# A nanobody against ribosomal protein bS6

The starting design was a nanobody modelled against the strands and neighbouring loops of bS6, a small ribosomal subunit protein from Bacillota. Structures and outcomes here were all computed from structure predictions, with nothing measured in a laboratory.

Target sequence: MRAYELMYIIRPDLDDEAINDVIEKFNQLIANNGGEVVNVNRWGKRRLAYEIDDYREGYYVLEHFNGEPATERELERVLKITDAIIRHLITKKE

Starting nanobody: QVQLQESGGGLVQAGGSLRLSCVASGRGSSILESVWFRQAPGKERKFVAAIMGGDTDYAESVKGRFTISRDNAKNTVHLQMNSLKPEDTAVYYCHSLIRRDFEFYWGKGTQVTVSS

Co-folded model of the target and the binder:
């Protein structure tokens, strides 16, 4: 397994329950694709560096996970097509 | 400690080109996302361009003329500015998200002056 960092920004107009559902969805996706979530930091609602799709704020989540290249690829694919995600970045720590 | 440094500004004739650089230094200073802003005298800072992973975004006023790019090996982000116009005159600031603490930092800015 290799160490990864995942940062993603959830649209701010979701309530707390919906935000939690999004976070759990991606944690489960990592687990289902040969990965293991190490920690999850909810940085919360913060102003964006610039306006994205008429949003001026976003809910930032930072995660560390262990996984394989296939874990990263599937996570990247699903993040790109999930409407609730404004932006994301996966970085290999290795 | 993390530091951002812009460079590449200067005086150029309209129609000319400049290449700005933003270099992050310090332990754990890998750039995760970088955003260029510009501020003309007496005006608010305005978004110019952003890069995060494989995604880029541009202000409408610079699309087709400016290109943002990343050199991971040198921990540097570049802004290639072509077909410069007098209205591009501003101090250009790099605003980058840094890996070590997942915080945004501002550079000190670099002056770009485009004369007619």
């Amino acid at each position: 397994m290799r160490a990864y960092e995942l940062m993603y920004i959830i649209r701010p107009d979701l309530d707390d329950e919906a935000i939690n559902d999004v976070i759990e969805k991606f944690n489960q996706l990592i687990a289902n694709n040969g990965g293991e979530v190490v920690n999850v930091n909810r940085w919360g609602k913060r102003r964006l560096a610039y306006e994205i799709d008429d949003y001026r704020e976003g809910y930032y989540v930072l995660e560390h996970f262990n996984g394989e290249p296939a874990t990263e690829r599937e996570l990247e694919r699903v993040l790109k097509i999930t409407d609730a995600i404004i932006r994301h970045l996966i970085t290999k720590k290795e | 400690q993390v530091q951002l440094q812009e460079s590449g500004g200067g005086l150029v004739q309209a129609g000319g080109s400049l290449r700005l650089s933003c270099v992050a230094s310090g332990r754990g200073s890998s750039i995760l996302e970088s955003v260029w802003f510009r501020q003309a005298p007496g005006k608010e800072r305005k978004f110019v361009a952003a890069i995060m992973g494989g995604d880029t975004d541009y202000a409408e006023s610079v699309k087709g003329r400016f290109t943002i790019s990343r050199d991971n090996a040198k921990n540097t982000v570049h802004l290639q500015m072509n077909s410069l116009k007098p209205e591009d005159t501003a101090v250009y600031y790099c605003h980058s998200l840094i890996r070590r603490d997942f915080e945004f930092y501002w550079g000190k800015g670099t002056q770009v002056t485009v004369s007619s």

Residues are numbered sequentially along each chain, without an antibody numbering scheme. The binder's Val35, Phe47, Ala50 and Asp57 gathered around target Tyr50, while its Met52 lay against target Met7, Arg87, His88 and Leu89. Salt bridges joined binder Asp57, Arg99 and Glu103 to target Arg87, Glu5 and Arg46, respectively.

Each trial mutated the binder and was compared with the parent sequence, meaning the best design up to that point.

## Trial 1: Leu97Lys and Phe102Tyr

In CDR3, Leu97 rested on target Met7 and Phe102 on target Leu62. Changing them to lysine and tyrosine gave a poorer predicted binder, and the parent sequence was kept. The variant could not be placed with confidence. A charge or hydroxyl may have suited these nonpolar contacts badly, but the two effects were not separated.

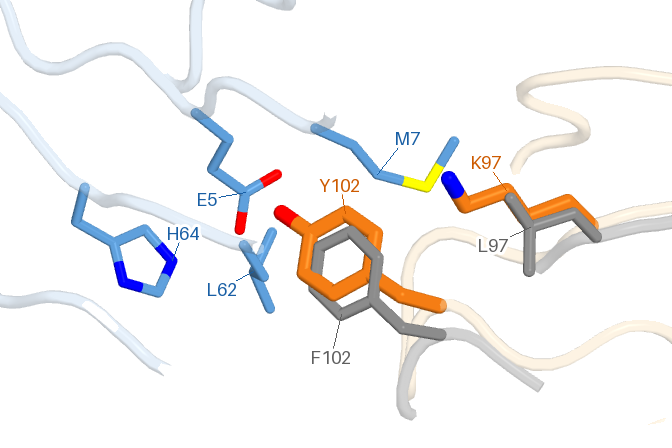
Leu97Lys and Phe102Tyr are laid onto the earlier pose near target Glu5, Met7, Leu62 and His64, with old side chains gray, new ones orange and target residues blue. Only one of the repeated predictions is pictured each time, with dashes for its possible hydrogen bonds; the text goes by what most predictions agree on, which may be fewer bonds.

## Trial 2: Ala50Ile and Phe104Met

Ala50 in CDR2 touched target Tyr50, and Phe104 in CDR3 touched target Ala49. With isoleucine and methionine in their places, the modelled interaction got weaker, and the pair was dropped. No reliable pose emerged. Crowding at position 50 and loss of the ring at 104 were both possible causes.

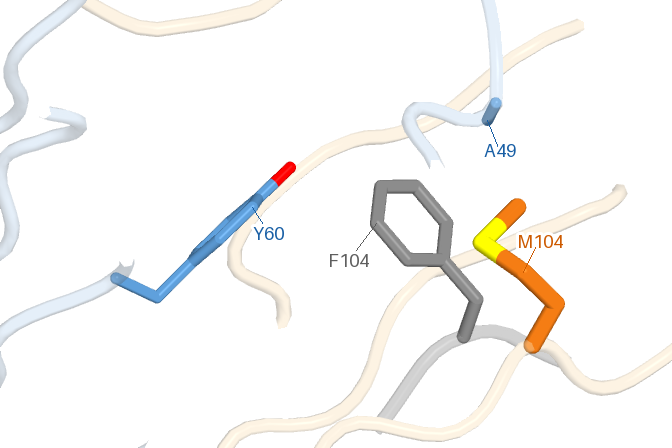
Phe104Met is shown with target Ala49 and Tyr60.

## Trial 3: Arg99Lys and Arg100Ser

In CDR3, Arg99 paired with target Glu5 and lay against target Lys93, whereas Arg100 had no lasting contact. The calculation was indifferent to lysine and serine here, so the parent sequence stayed. Lys99 preserved the salt bridge, and Ser100 remained uninvolved. Either positive side chain apparently served the glutamate.

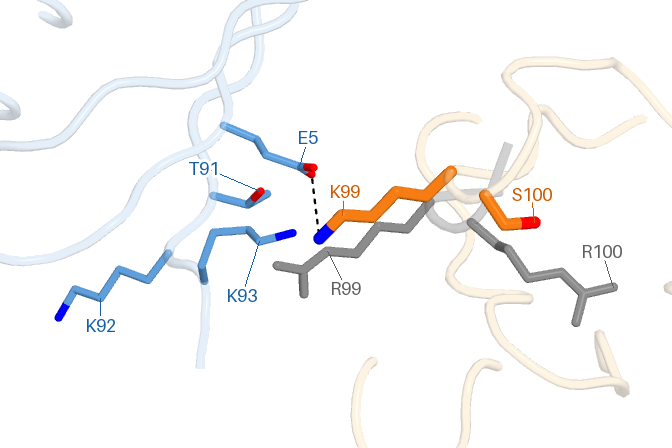
Arg99Lys and Arg100Ser appear with target Glu5, Thr91, Lys92 and Lys93.

## Trial 4: Ser30Phe and Leu32Phe

Two CDR1 residues became phenylalanine: Ser30, which had no stable contact, and Leu32, which touched target Leu89. The result was a far better predicted binder and became the parent sequence.

Phe30 settled on target Thr91, and Phe32 reached target Glu5, Met7 and Leu62. Elsewhere, binder Asp55 gained a salt bridge to target Arg87, and binder Leu97 met target Tyr60. The broad rings probably covered the strands more fully, although this trial could not divide the credit.

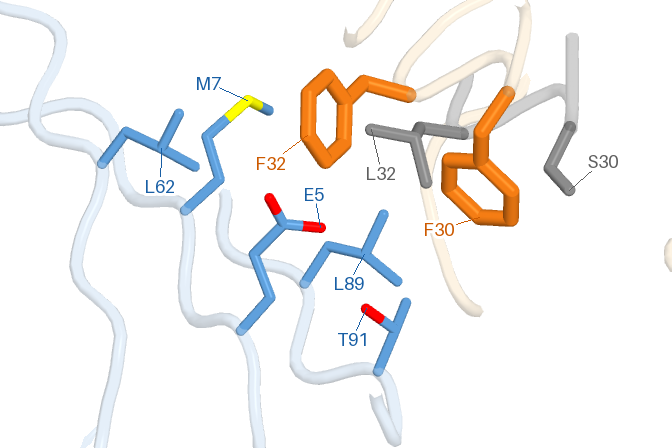
Ser30Phe and Leu32Phe are drawn with target Glu5, Met7, Leu62, Leu89 and Thr91.

## Trial 5: Phe104Tyr

This mutation added a hydroxyl to the CDR3 ring resting on target Ala49. It was strongly favored by the calculation and carried forward.

Tyr104 still touched Ala49, and now also leaned on target Tyr60 and hydrogen-bonded to it. The binder's Asp55 salt bridge and the contact between its Leu97 and target Tyr60 disappeared. The hydroxyl likely helped by finding a polar partner while the ring kept its packing.

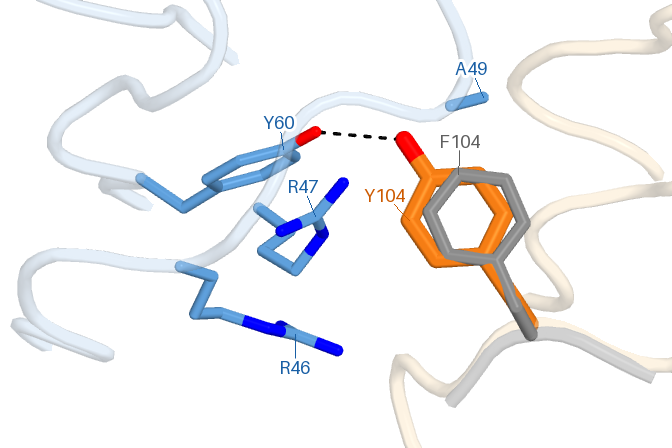
Phe104Tyr is shown among target Arg46, Arg47, Ala49 and Tyr60.

## Trial 6: Ser29Ala and Asp55Ala

Ser29 in CDR1 made no steady contact, and Asp55 in CDR2 lay against target Arg87. Alanine at both positions left the modelled interaction about the same, and neither was adopted. Ala29 stayed free and Ala55 still touched Arg87, suggesting that this contact did not need a charge.

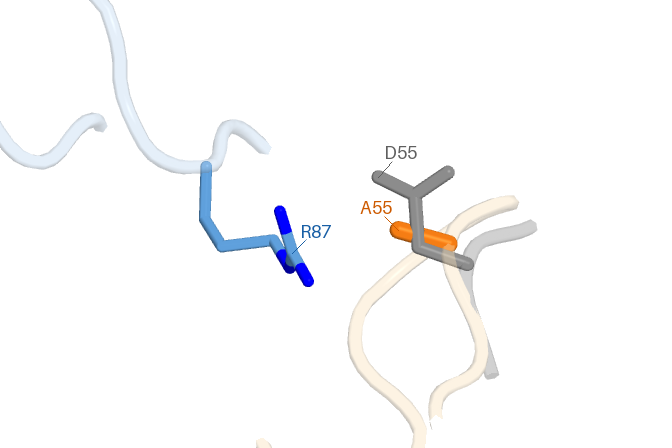
Asp55Ala appears beside target Arg87.

## Trial 7: Gly53Leu and Tyr104Met

Gly53 in CDR2 only grazed target Leu89, while Tyr104 touched target Ala49 and bonded to target Tyr60. Substituting leucine and methionine was strongly disfavored by the calculation, and the parent sequence stood. The pose was uncertain. Methionine could not reproduce the tyrosine's hydroxyl bond, and leucine may have crowded the loop, so either could have been responsible.

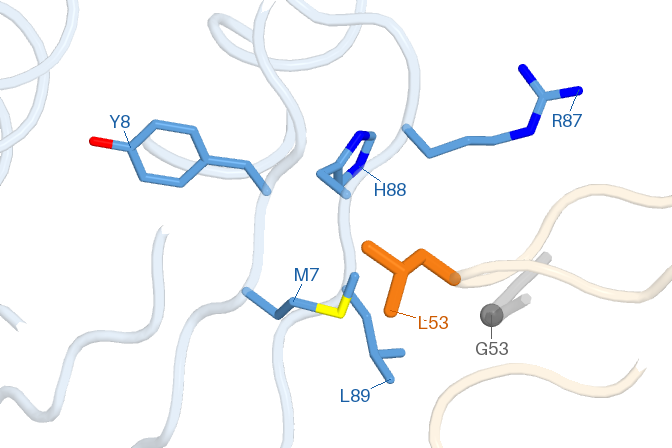
Gly53Leu is laid onto the earlier pose near target Met7, Tyr8, Arg87, His88 and Leu89.

## Trial 8: Gly53Glu and Asp101Ser

Gly53, at the edge of target Leu89, became glutamate, and CDR3 Asp101, which brushed target Trp43, became serine. This much poorer predicted binder was set aside. Again there was no dependable pose. Position 53 may have needed glycine's small size or flexibility, but both of its replacements came with a second mutation.

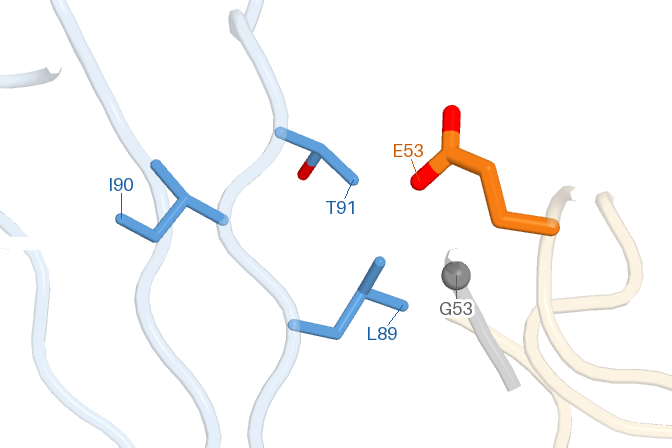
Gly53Glu is drawn with target Leu89, Ile90 and Thr91.

## Trial 9: Asp55Ala

Asp55, lying against target Arg87, was now changed alone. Predicted binding was essentially unchanged, as was the parent sequence. Alanine maintained the contact, supporting the inference that the carboxylate contributed little here.

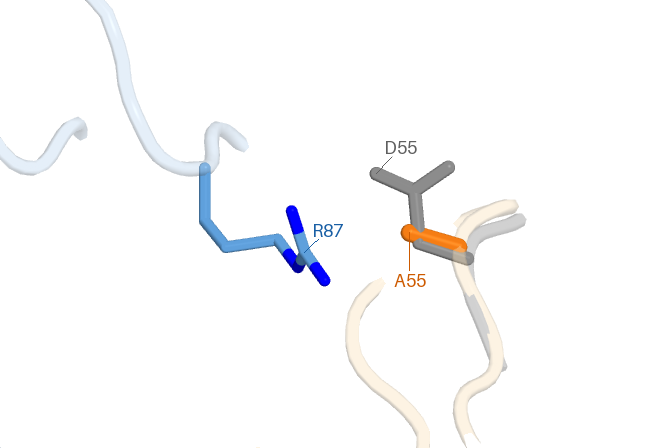
Asp55Ala is shown next to target Arg87.

## Trial 10: Phe30Ser and Phe102Leu

Phe30 covered target Thr91. Phe102 by now sat among target Met7, Trp43, Tyr60 and Leu62, with a backbone hydrogen bond to target Arg46. With serine and leucine respectively, the modelled interaction got much weaker, and the variant was discarded.

Ser30 made no steady contact, Leu102 retained only Trp43 and Leu62, and binder Tyr104 stopped packing against target Tyr60. Smaller side chains probably left both patches underfilled.

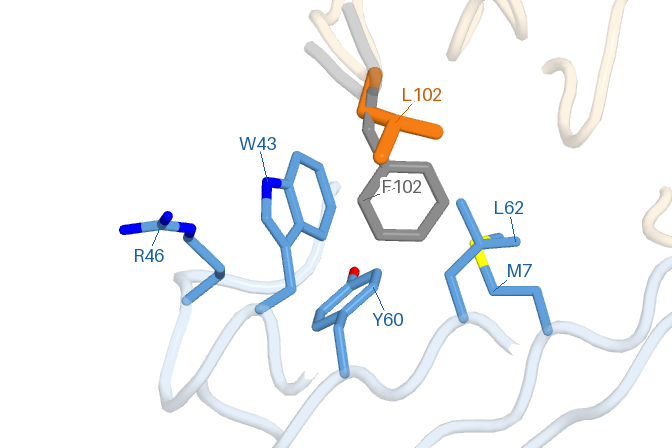
Phe102Leu is shown among target Met7, Trp43, Arg46, Tyr60 and Leu62.

## Trial 11: Glu103Ala and Tyr104Phe

In CDR3, Glu103 formed a salt bridge with target Arg46, and Tyr104 engaged target Ala49 and Tyr60. The calculation strongly disfavored alanine and phenylalanine here, so the parent sequence remained.

Ala103 hardly reached Arg46, and Phe104 kept only Ala49. Losing the hydroxyl probably mattered, given trial 5, which left the separate value of the salt bridge unknown.

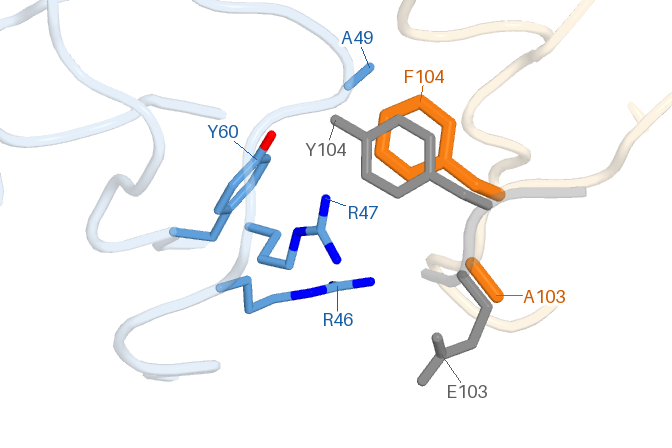
Glu103Ala and Tyr104Phe appear with target Arg46, Arg47, Ala49 and Tyr60.

## Trial 12: Phe30His and Phe102Asp

Histidine replaced Phe30 on target Thr91, and aspartate replaced Phe102 among target Met7, Trp43, Tyr60 and Leu62. The variant was a far poorer predicted binder and was not retained. It had no trustworthy pose. A carboxylate in that largely hydrophobic patch was a plausible cost, though the more polar ring at 30 may have contributed.

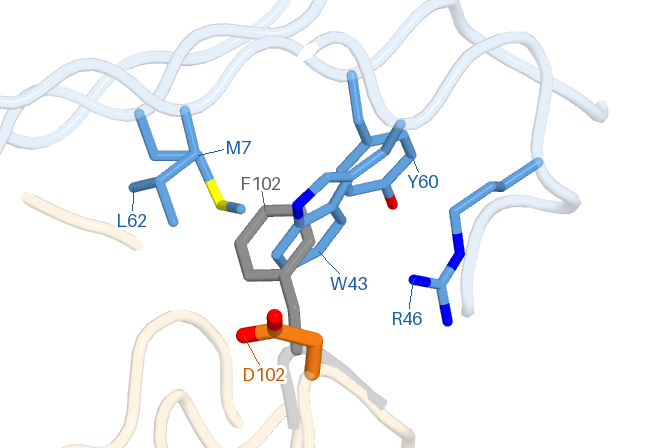
Phe102Asp is drawn with target Met7, Trp43, Arg46, Tyr60 and Leu62.

## Trial 13: Asp55Ala and Thr56Ile

In CDR2, Asp55 touched target Arg87, while Thr56 had no persistent contact. With alanine and isoleucine, the modelled interaction got stronger, and this became the parent sequence.

Ala55 still touched Arg87, and Ile56 made no steady contact. Since Asp55Ala alone had been neutral, the gain seemed to come from Thr56Ile or the combination. The contacts did not explain it.

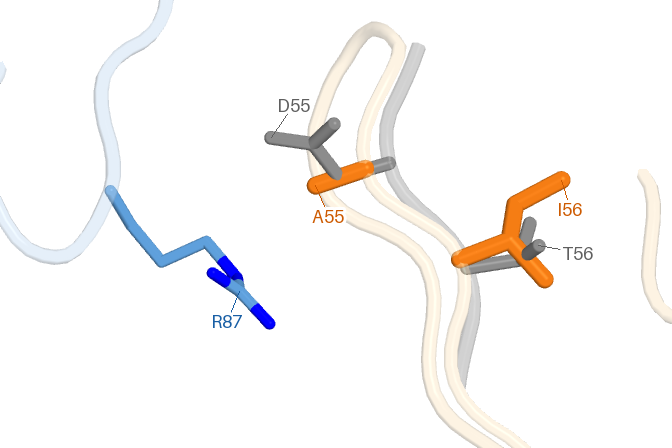
Asp55Ala and Thr56Ile are shown with target Arg87.

## Trial 14: Phe30Asn

Phe30, resting on target Thr91, was changed to asparagine. The mutation was disfavored by the calculation and left behind. Asn30 found no steady partner, and binder Phe32 and Leu97 both lost target Met7. The ring may therefore have supported neighbouring contacts as well as making its own.

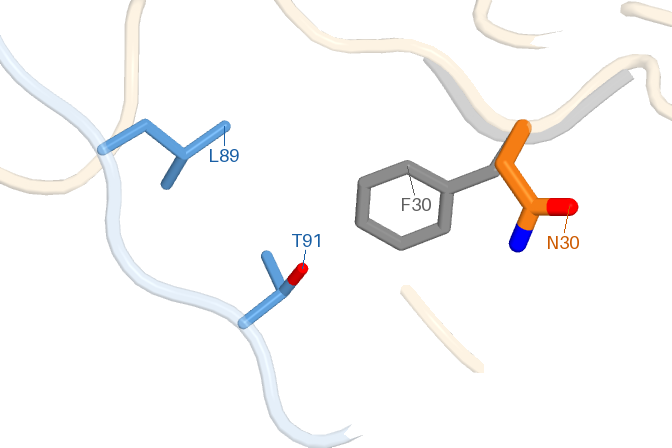
Phe30Asn appears with target Leu89 and Thr91.

## Trial 15: Phe32Asn

In this parent sequence, Phe32 lay across target Glu5, Met7 and Leu89. Asparagine there made a much poorer predicted binder, so phenylalanine stayed.

Asn32 kept Met7 and Leu89 but lost Glu5, and binder Tyr104 no longer packed against target Tyr60. Binder Arg99 gained a hydrogen bond to target Thr91, and binder Phe102 gained packing on target Arg46, but these did not compensate. A small polar amide was probably a poor cover for the nonpolar methionine and leucine.

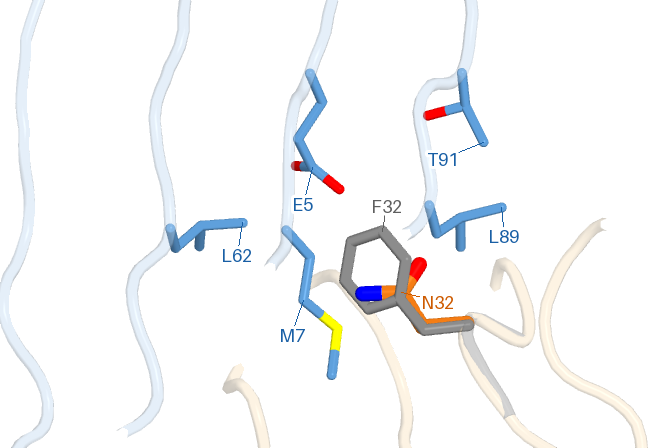
Phe32Asn is shown with target Glu5, Met7, Leu62, Leu89 and Thr91.

## Trial 16: Phe102Leu and Tyr104Phe

Phe102 contacted target Met7, Trp43, Tyr60 and Leu62, and Tyr104 contacted target Ala49 and Tyr60. Leucine and phenylalanine in their places greatly weakened the modelled interaction, and the parent sequence was kept.

Leu102 held only Trp43 and the backbone bond to target Arg46, and Phe104 only Ala49. Binder Met52 gained target Ile9 and Leu89, but both mutated residues had let go of Tyr60, a likely reason for the decline.

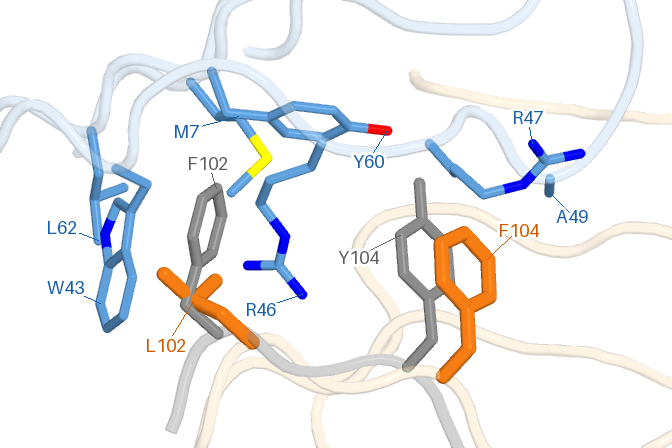
Phe102Leu and Tyr104Phe are drawn with target Met7, Trp43, Arg46, Arg47, Ala49, Tyr60 and Leu62.

## The resulting design

The best design came from trial 13 and carried Ser30Phe, Leu32Phe, Asp55Ala, Thr56Ile and Phe104Tyr. It was a far better predicted binder than the start, with a confidently modelled interface.

Final nanobody: QVQLQESGGGLVQAGGSLRLSCVASGRGSFIFESVWFRQAPGKERKFVAAIMGGAIDYAESVKGRFTISRDNAKNTVHLQMNSLKPEDTAVYYCHSLIRRDFEYYWGKGTQVTVSS

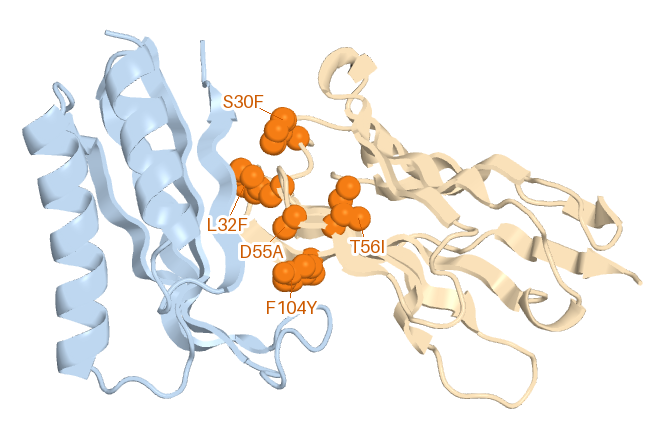
The whole final complex shows the target in pale blue and the binder in pale orange, with side chains that differ from the start as orange spheres.

## What bS6 wants from a binder

The predictions favored aromatic side chains spread over the target's strands: binder Phe30 on Thr91, Phe32 across Glu5, Met7 and Leu89, and Tyr104 touching Ala49 and hydrogen-bonding to Tyr60. Single mutations supported each of these choices. Binder Phe102, among target Met7, Trp43, Tyr60 and Leu62, also appeared important, although it was only ever changed alongside another residue.

Around this core, the favored models kept binder Val35, Phe47 and Ala50 against target Tyr50, and binder Met52 and Leu97 on target Met7. They also kept acids at binder positions 57 and 103 facing target Arg87 and Arg46, and a positive residue at 99 facing target Glu5. Binder position 55 needed no charge, and alanine there was favored together with Ile56.

The predictions argued against small polar residues at binder positions 30 and 32, and against removing the hydroxyl at 104. On the weaker evidence of paired mutations, they also discouraged replacing Phe102, putting a charge at 97, or enlarging Ala50 or Gly53.